The target is a bacterial YozE SAM-like protein.

Target sequence: MDEQEQKYIDGFNSGYLLAKHEPTLAAQITASPNDHNPFFSGLVNGKSEYEREVREWAKSFSRGAPAQDDRDINRDR

Starting minibinder: NDEKEKELFEKLMKIVIDKITKKITAKYKAKAKDPEERKRARKKVKLIIKIIKDIIENPFDDPEQLLNFLKALQ

Predicted starting complex, target first:
């Protein structure tokens, strides 16, 4: 694994955990785009992954909760 | 990168780290009302400081990014 790939992975893990525990700080750190720094790119993507997981969880909860009267929920996952 | 920009960059990083550390420590210290909460607060502060160190080991691209971040912390 080369140095840039390791930096991306480290950034990804850091961004995921930061978004989980300090979402405001994560947003502030990643507010400026920075595609040239692999750690920073990882940080952005890790944050995005946590946020995606939260949105997916919220969507599945909402779809299940109404029980549907079935508005043709898309429980197709 | 010349020595002047590197010195400014390091100075800004130190200011950012100090400000974040103070804010995070105060936040979790104020929340910790008993020994168990204090343990959890210490662990969370350690995690956040590790993340900040990882950012410092892989520096922002330039001082403007750090300056903008410092402004956002205020």
């Amino acid at each position: 694994m080369d140095e840039q790939e390791q930096k991306y992975i480290d950034g990804f893990n850091s961004g995921y955990l930061l978004a989980k525990h300090e979402p405001t700080l994560a947003a502030q750190i990643t507010a400026s785009p920075n595609d040239h720094n692999p750690f920073f790119s990882g940080l952005v993507n890790g944050k995005s992954e946590y946020e995606r997981e939260v949105r997916e969880w919220a969507k599945s909860f909402s779809r299940g909760a109404p029980a549907q009267d079935d508005r043709d929920i898309n429980r197709d996952r | 990168n010349d020595e002047k920009e590197k010195e400014l960059f390091e100075k800004l990083m130190k200011i950012v780290i100090d400000k974040i550390t103070k804010k995070i420590t105060a936040k979790y210290k104020a929340k910790a009302k008993d020994p168990e909460e204090r343990k959890r607060a210490r662990k969370k502060v350690k995690l956040i400081i590790k993340i900040i160190k990882d950012i410092i080991e892989n520096p922002f691209d330039d001082p403007e990014q750090l300056l903008n971040f410092l402004k956002a912390l205020q």

All structures here are predicted, and every effect on binding is computed from them rather than measured.

## Variant 1: I48L

Does the binder mutation I48L retain, exceed or fall short of the starting design's binding?

Prediction: It roughly retains it, so the starting design remains the current lead. In the binder's second helix, I48 rests against target E22, whereas leucine rests against target H21. Binder I51 also loses contact with target L18, and binder Q65 loses its hydrogen bond to target N34. Exchanging similar hydrophobic side chains seems to rearrange the contacts to little net effect.

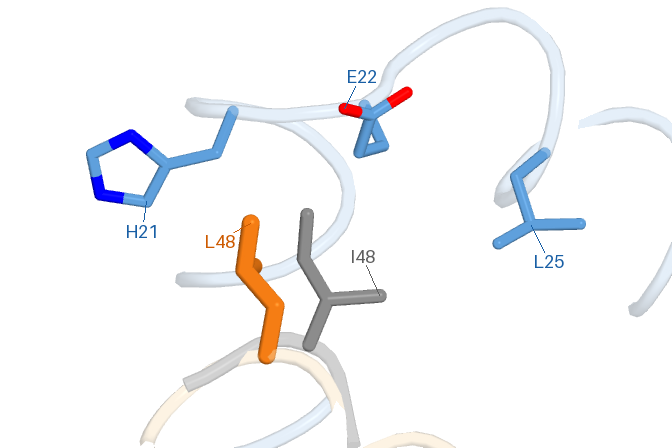
I48L, with the old side chain in gray, the new one in orange and target H21, E22 and L25 in blue. Dashes in these pictures mark polar contacts in a single prediction; the description keeps to bonds found in a majority of the models.

## Variant 2: Q65S

Is binding increased, decreased or unchanged by Q65S?

Prediction: Increased, and this variant becomes the current lead. Q65, in the third helix, touches and hydrogen-bonds to target N34, while the shorter serine makes no lasting contact. Binder Y28 gains a hydrogen bond to the backbone of target H21, and binder P59 loses its backbone hydrogen bond to target N37. The benefit may come from the binder settling differently.

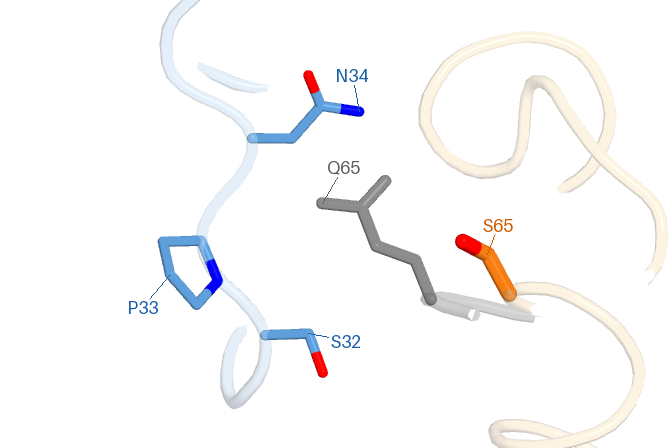
Q65S beside target S32, P33 and N34.

## Variant 3: L47K

Should L47K go into an affinity-maturation round?

Prediction: No; it is expected to undermine binding. L47, in the second helix, lies against target L17 in the current lead. With lysine, the complex cannot be modelled reliably, so the new contacts are unknown. A charged group is plausibly a poor partner for the target's leucine.

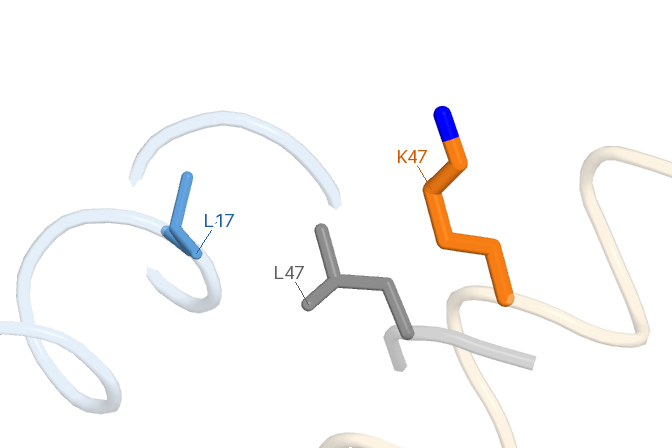
L47K beside target L17.

## Variant 4: I20N

Does I20N match, exceed or fall short of the current lead's binding?

Prediction: It falls short and is dropped. I20, in the first helix, only grazes target L25, and the asparagine variant has no dependable placement on the target. So slight a contact explains little, although a polar residue with low helix propensity might unsettle the binder itself.

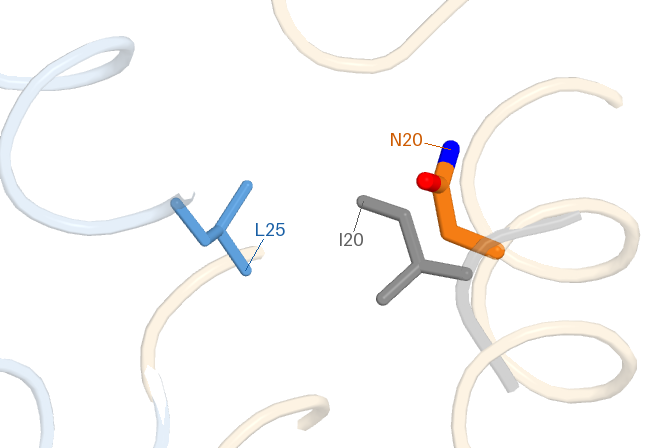
I20N near target L25.

## Variant 5: P59V

Does P59V increase binding, decrease it or leave it unchanged?

Prediction: It increases it greatly, and the current lead now carries Q65S and P59V. At the end of the second helix, P59 touches target F39 and F40 and makes a backbone hydrogen bond to target N34. Valine keeps these and adds target I29. Binder I55 also gains target S14 and L18, while binder I48, I51 and D54 lose target E22, L18 and F39, respectively. Valine probably fills this hydrophobic patch better, and removing proline's backbone constraint may help.

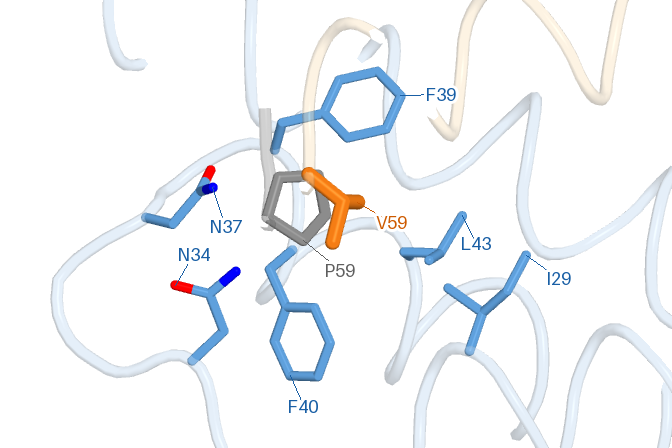
P59V among target I29, N34, N37, F39, F40 and L43.

## Variant 6: E57K

Does E57K belong in an affinity-maturation round?

Prediction: Optional; modelled binding seems unaffected, and the current lead keeps E57. Neither glutamate nor lysine at this second-helix position makes a persistent target contact, which probably explains why reversing the charge matters so little.

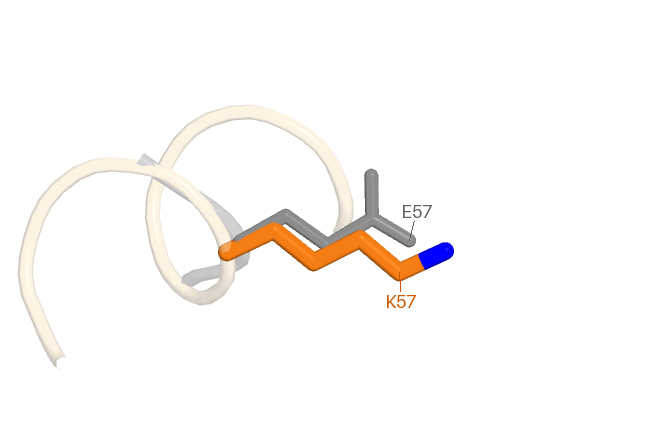
E57K, with no target residue close enough to be drawn.

## Variant 7: Y28A, I56T and N58H

Do Y28A, I56T and N58H together retain, exceed or fall short of the current lead's binding?

Prediction: They fall far short, and none is kept. In the first helix, alanine removes the hydrogen bonds from Y28 to target E22 and the backbone of target H21. In the second, threonine loses the contact of I56 with target I29. H58, like N58, touches target F39 and makes a backbone hydrogen bond to target N37. The lost contacts suggest Y28A and I56T as causes, but the effects cannot be separated.

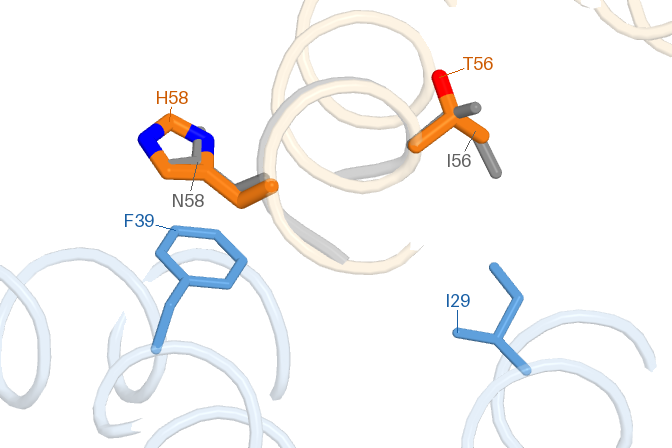
N58H and I56T with target I29 and F39.

## Variant 8: A72M

Is the effect of A72M on binding an increase, a decrease or no change?

Prediction: Essentially no change, so A72 stays. This third-helix alanine makes a backbone hydrogen bond to target Q28, whereas methionine leans against that residue instead. The two interactions may be worth about the same.

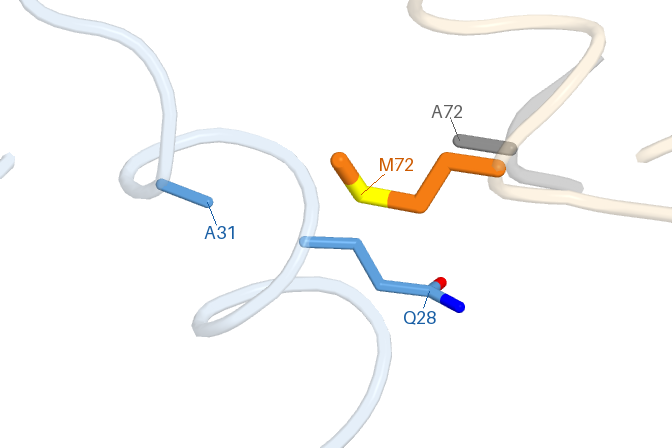
A72M near target Q28 and A31.

## Variant 9: V59F

Should V59F be taken into affinity maturation?

Prediction: No; it is expected to weaken binding severely. Phenylalanine touches target N34 and F40 but gives up valine's contacts with target I29 and F39, along with the backbone hydrogen bond to N34. Binder I48 and I51 regain target E22 and L18, respectively, but binder I55 loses target S14 and L18, and binder F69 loses target Q28. The ring appears too bulky to sit where valine does.

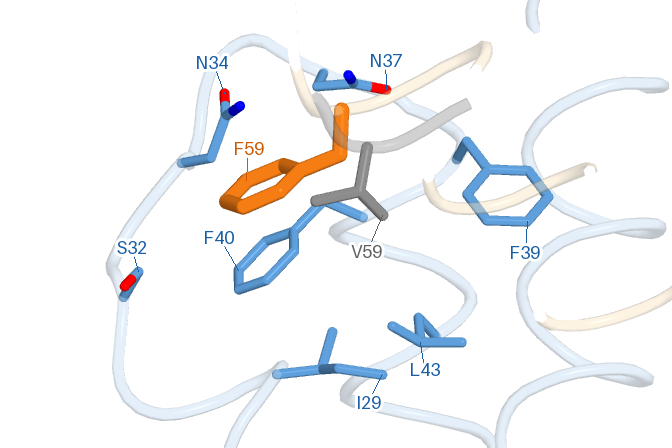
V59F among target I29, N34, F39, F40 and their neighbors.

## Variant 10: I24R

Does I24R bind more strongly than the current lead, less strongly or about equally?

Prediction: Far less strongly, so I24 stays. In the first helix, isoleucine lies against target E22, and arginine forms a salt bridge with it. However, binder K27 loses its own salt bridge to that glutamate, binder I52 loses target L18, and binder I55 loses target S14. Arginine seems to displace an existing charge partner while disturbing the packing.

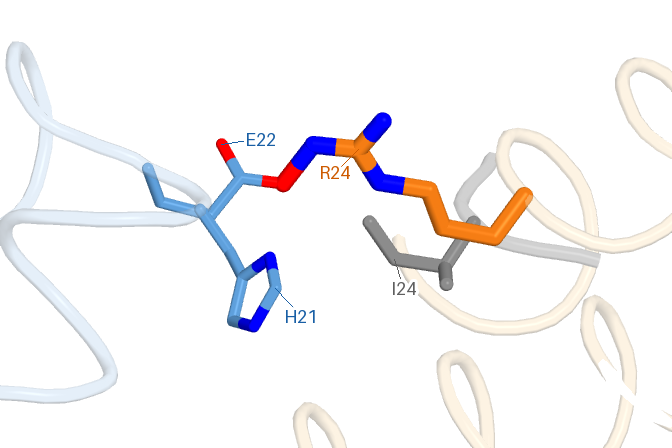
I24R near target H21 and E22, with the old binder laid onto the new pose.

## Variant 11: F69Y

Is binding increased, decreased or unchanged by F69Y?

Prediction: Decreased, and the mutation is dropped. In the third helix, F69 contacts target Q28 and I29, while tyrosine keeps only I29. The added hydroxyl may be hard to accommodate, shifting the ring away from target Q28.

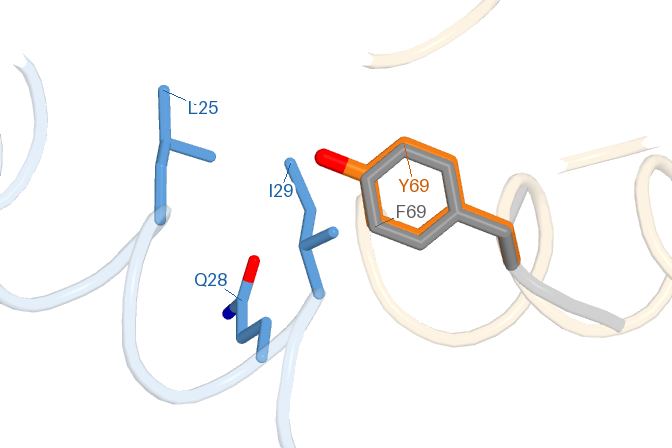
F69Y with target L25, Q28 and I29.

## Variant 12: I52W

Is I52W worth including in affinity maturation?

Prediction: No; computed binding weakens. I52, in the second helix, sits against target L18 and L25. Tryptophan keeps both and reaches target I29. Binder V59 loses that same residue, while binder F60 gains it and binder I48 gains target E22. The large ring may crowd V59 out of a favorable position, a cost the added contacts do not appear to repay.

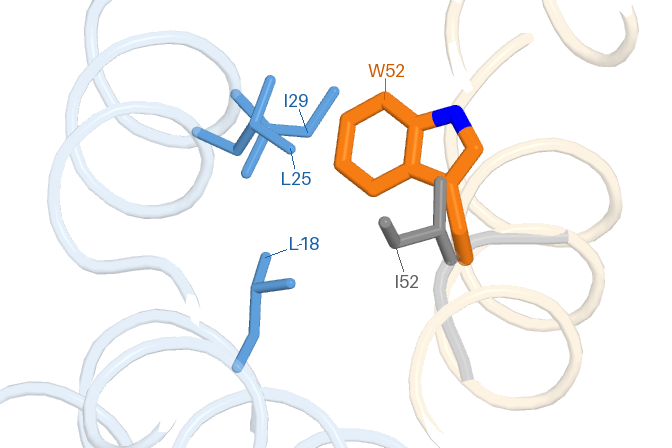
I52W with target L18, L25 and I29.

## Variant 13: I55N

Does I55N retain, exceed or fall short of the current lead's binding?

Prediction: It falls far short and is discarded. From the second helix, I55 reaches target S14, L18, I29, F39 and L43. Asparagine keeps only F39 and L43 of these, and binder V59 loses target F39. The amide apparently sacrifices hydrophobic packing without finding a hydrogen-bond partner in return.

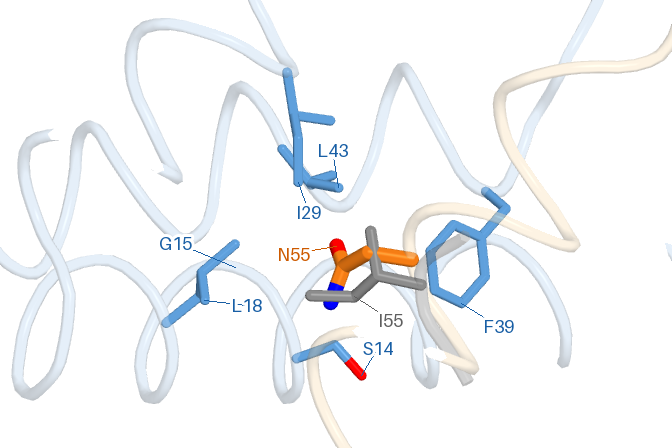
I55N among target S14, G15, L18, I29, F39 and L43.

## Variant 14: I48N, I52Y and F69T

Do I48N, I52Y and F69T together raise binding, lower it or leave it unchanged?

Prediction: They lower it sharply, and the current lead stands. Binder I48 normally touches target H21, binder I52 meets target L18 and L25, and binder F69 meets target Q28 and I29. The variant's model is too uncertain to show what replaces these contacts. Making all these positions more polar plausibly spoils the packing, but no single mutation can be blamed.

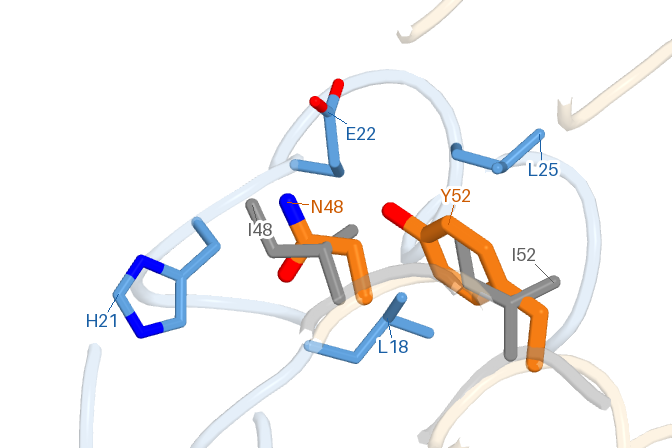
I52Y and I48N with target L18, H21, E22 and L25.

## Variant 15: N58I

Should N58I go into an affinity-maturation round?

Prediction: No; it is expected to reduce binding. Near the end of the second helix, isoleucine preserves the contact of N58 with target F39 but loses the backbone hydrogen bond to target N37. Binder I51 also loses target S14. The branched side chain may shift the backbone away from the target's loop.

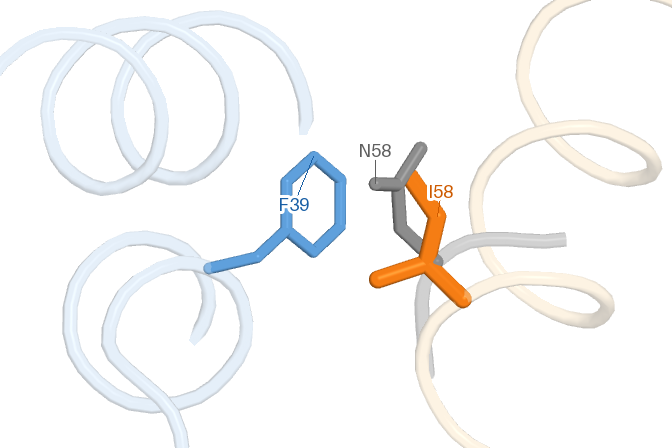
N58I beside target F39.

## Variant 16: I55D

Does I55D match, exceed or fall short of the current lead's binding?

Prediction: It roughly matches it, and I55 stays. Aspartate exchanges isoleucine's packing against target S14, L18, I29, F39 and L43 for a hydrogen bond to S14, which binder I51 no longer touches. That bond may compensate in part, but the contacts do not explain why a charge is tolerated where asparagine fares so poorly.

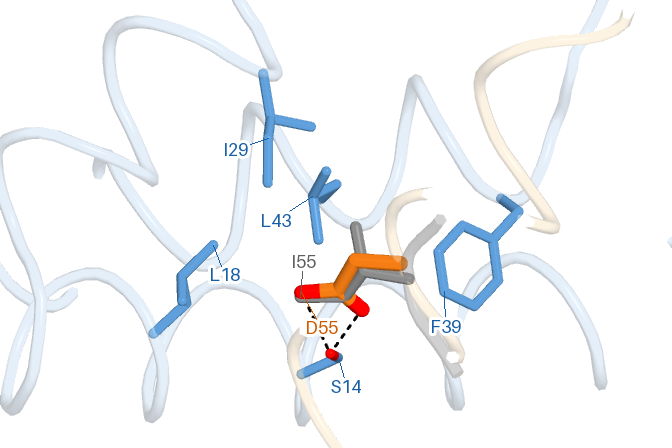
I55D among target S14, L18, I29, F39 and L43.

## Variant 17: I48L

With Q65S and P59V in place, is binding increased, decreased or unchanged by I48L?

Prediction: Increased, and I48L joins the current lead. Both isoleucine and leucine rest against target H21, but with leucine, binder K44 gains a hydrogen bond to that histidine. The same mutation makes little difference in variant 1, so its value seems to depend on how the rest of the binder sits.

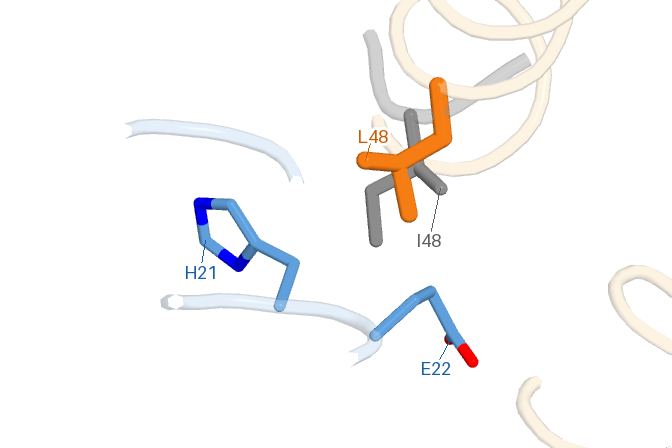
I48L beside target H21 and E22.

## Variant 18: I52V, I55V and S65Q

Should I52V, I55V and S65Q go into affinity maturation together?

Prediction: Yes; they are expected to boost binding, and all three enter the current lead. V52 keeps target L25 but releases L18, while V55 keeps target I29, F39 and L43 but releases S14 and L18. Unlike serine, the restored Q65 engages the target, touching N34 and hydrogen-bonding to D35. Binder V59 gains packing against target N34, and binder F60 gains target I29 and S32. The smaller valines may let the binder settle toward this target loop, though no mutation can be credited alone.

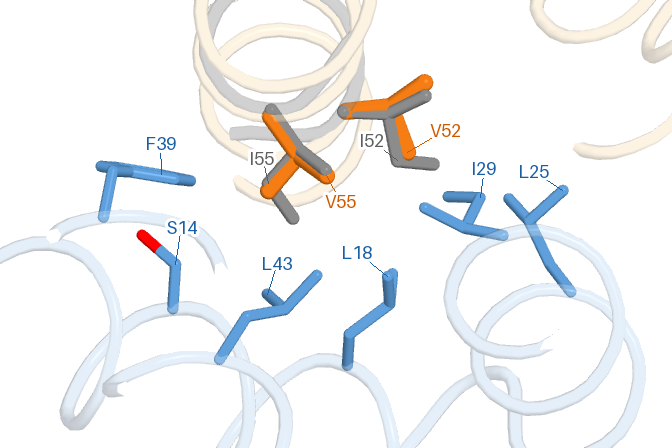
I55V and I52V with target S14, L18, L25, I29, F39 and L43.

## Variant 19: V52H

Does V52H retain, exceed or fall short of the current lead's binding?

Prediction: It falls far short, so V52 stays. Histidine still touches target L25, but binder I24 loses target E22 and binder N58 loses a hydrogen bond to target K7. Binder V59 trades packing against target N34 for a backbone hydrogen bond to it. A larger, polar ring here may push the binder out of position.

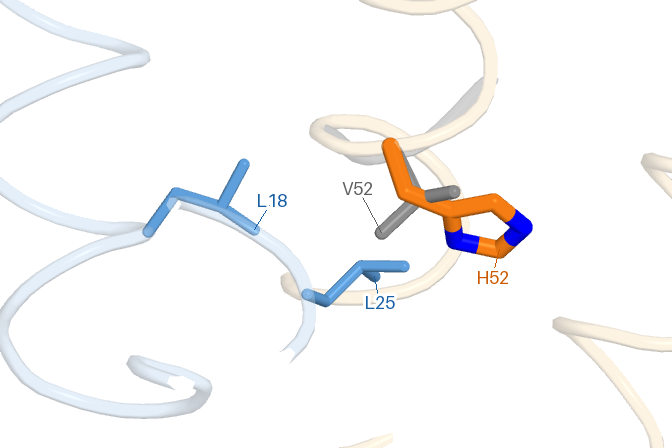
V52H with target L18 and L25.

## What this target wants from a binder

Variant 18 is the best design overall, with a confidently modelled interface and far better predicted binding than the start. It carries I48L, I52V, I55V and P59V, with position 65 back at glutamine.

Final sequence: NDEKEKELFEKLMKIVIDKITKKITAKYKAKAKDPEERKRARKKVKLLIKIVKDVIENVFDDPEQLLNFLKALQ

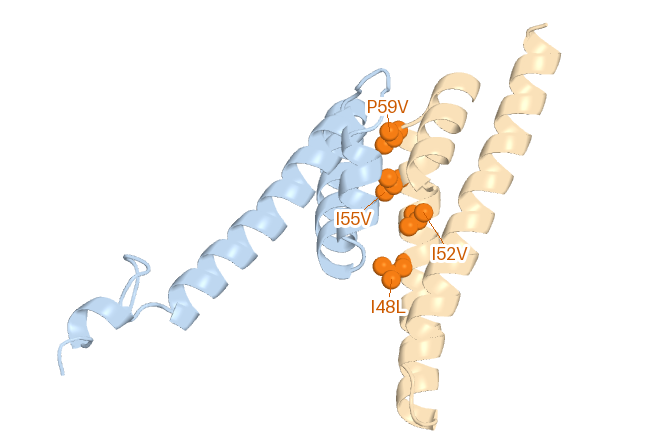
The whole final complex, with the target in pale blue, the binder in pale orange and side chains that differ from the start as orange spheres.

The predictions favor compact aliphatic side chains along the binder's second helix: leucine at 48 against target H21, valine or isoleucine at 52 against target L25, and valines at 55 and 59 over the patch formed by target I29, F39, F40 and L43. P59V gives the largest gain. Rings at binder positions 52 and 59 are disfavored, as is asparagine at 55, although aspartate there is tolerated.

Around this core, the models favor keeping binder I24, K27 and Y28 on target E22, binder K44 on target H21, binder N58 on target K7, N37 and F39, and binder F69 on target Q28 and I29. They argue against I20N, I24R, L47K, N58I and F69Y. Binder positions 57 and 72 accept the mutations tried, while the preferred residues at 48 and perhaps 65 depend on the surrounding design.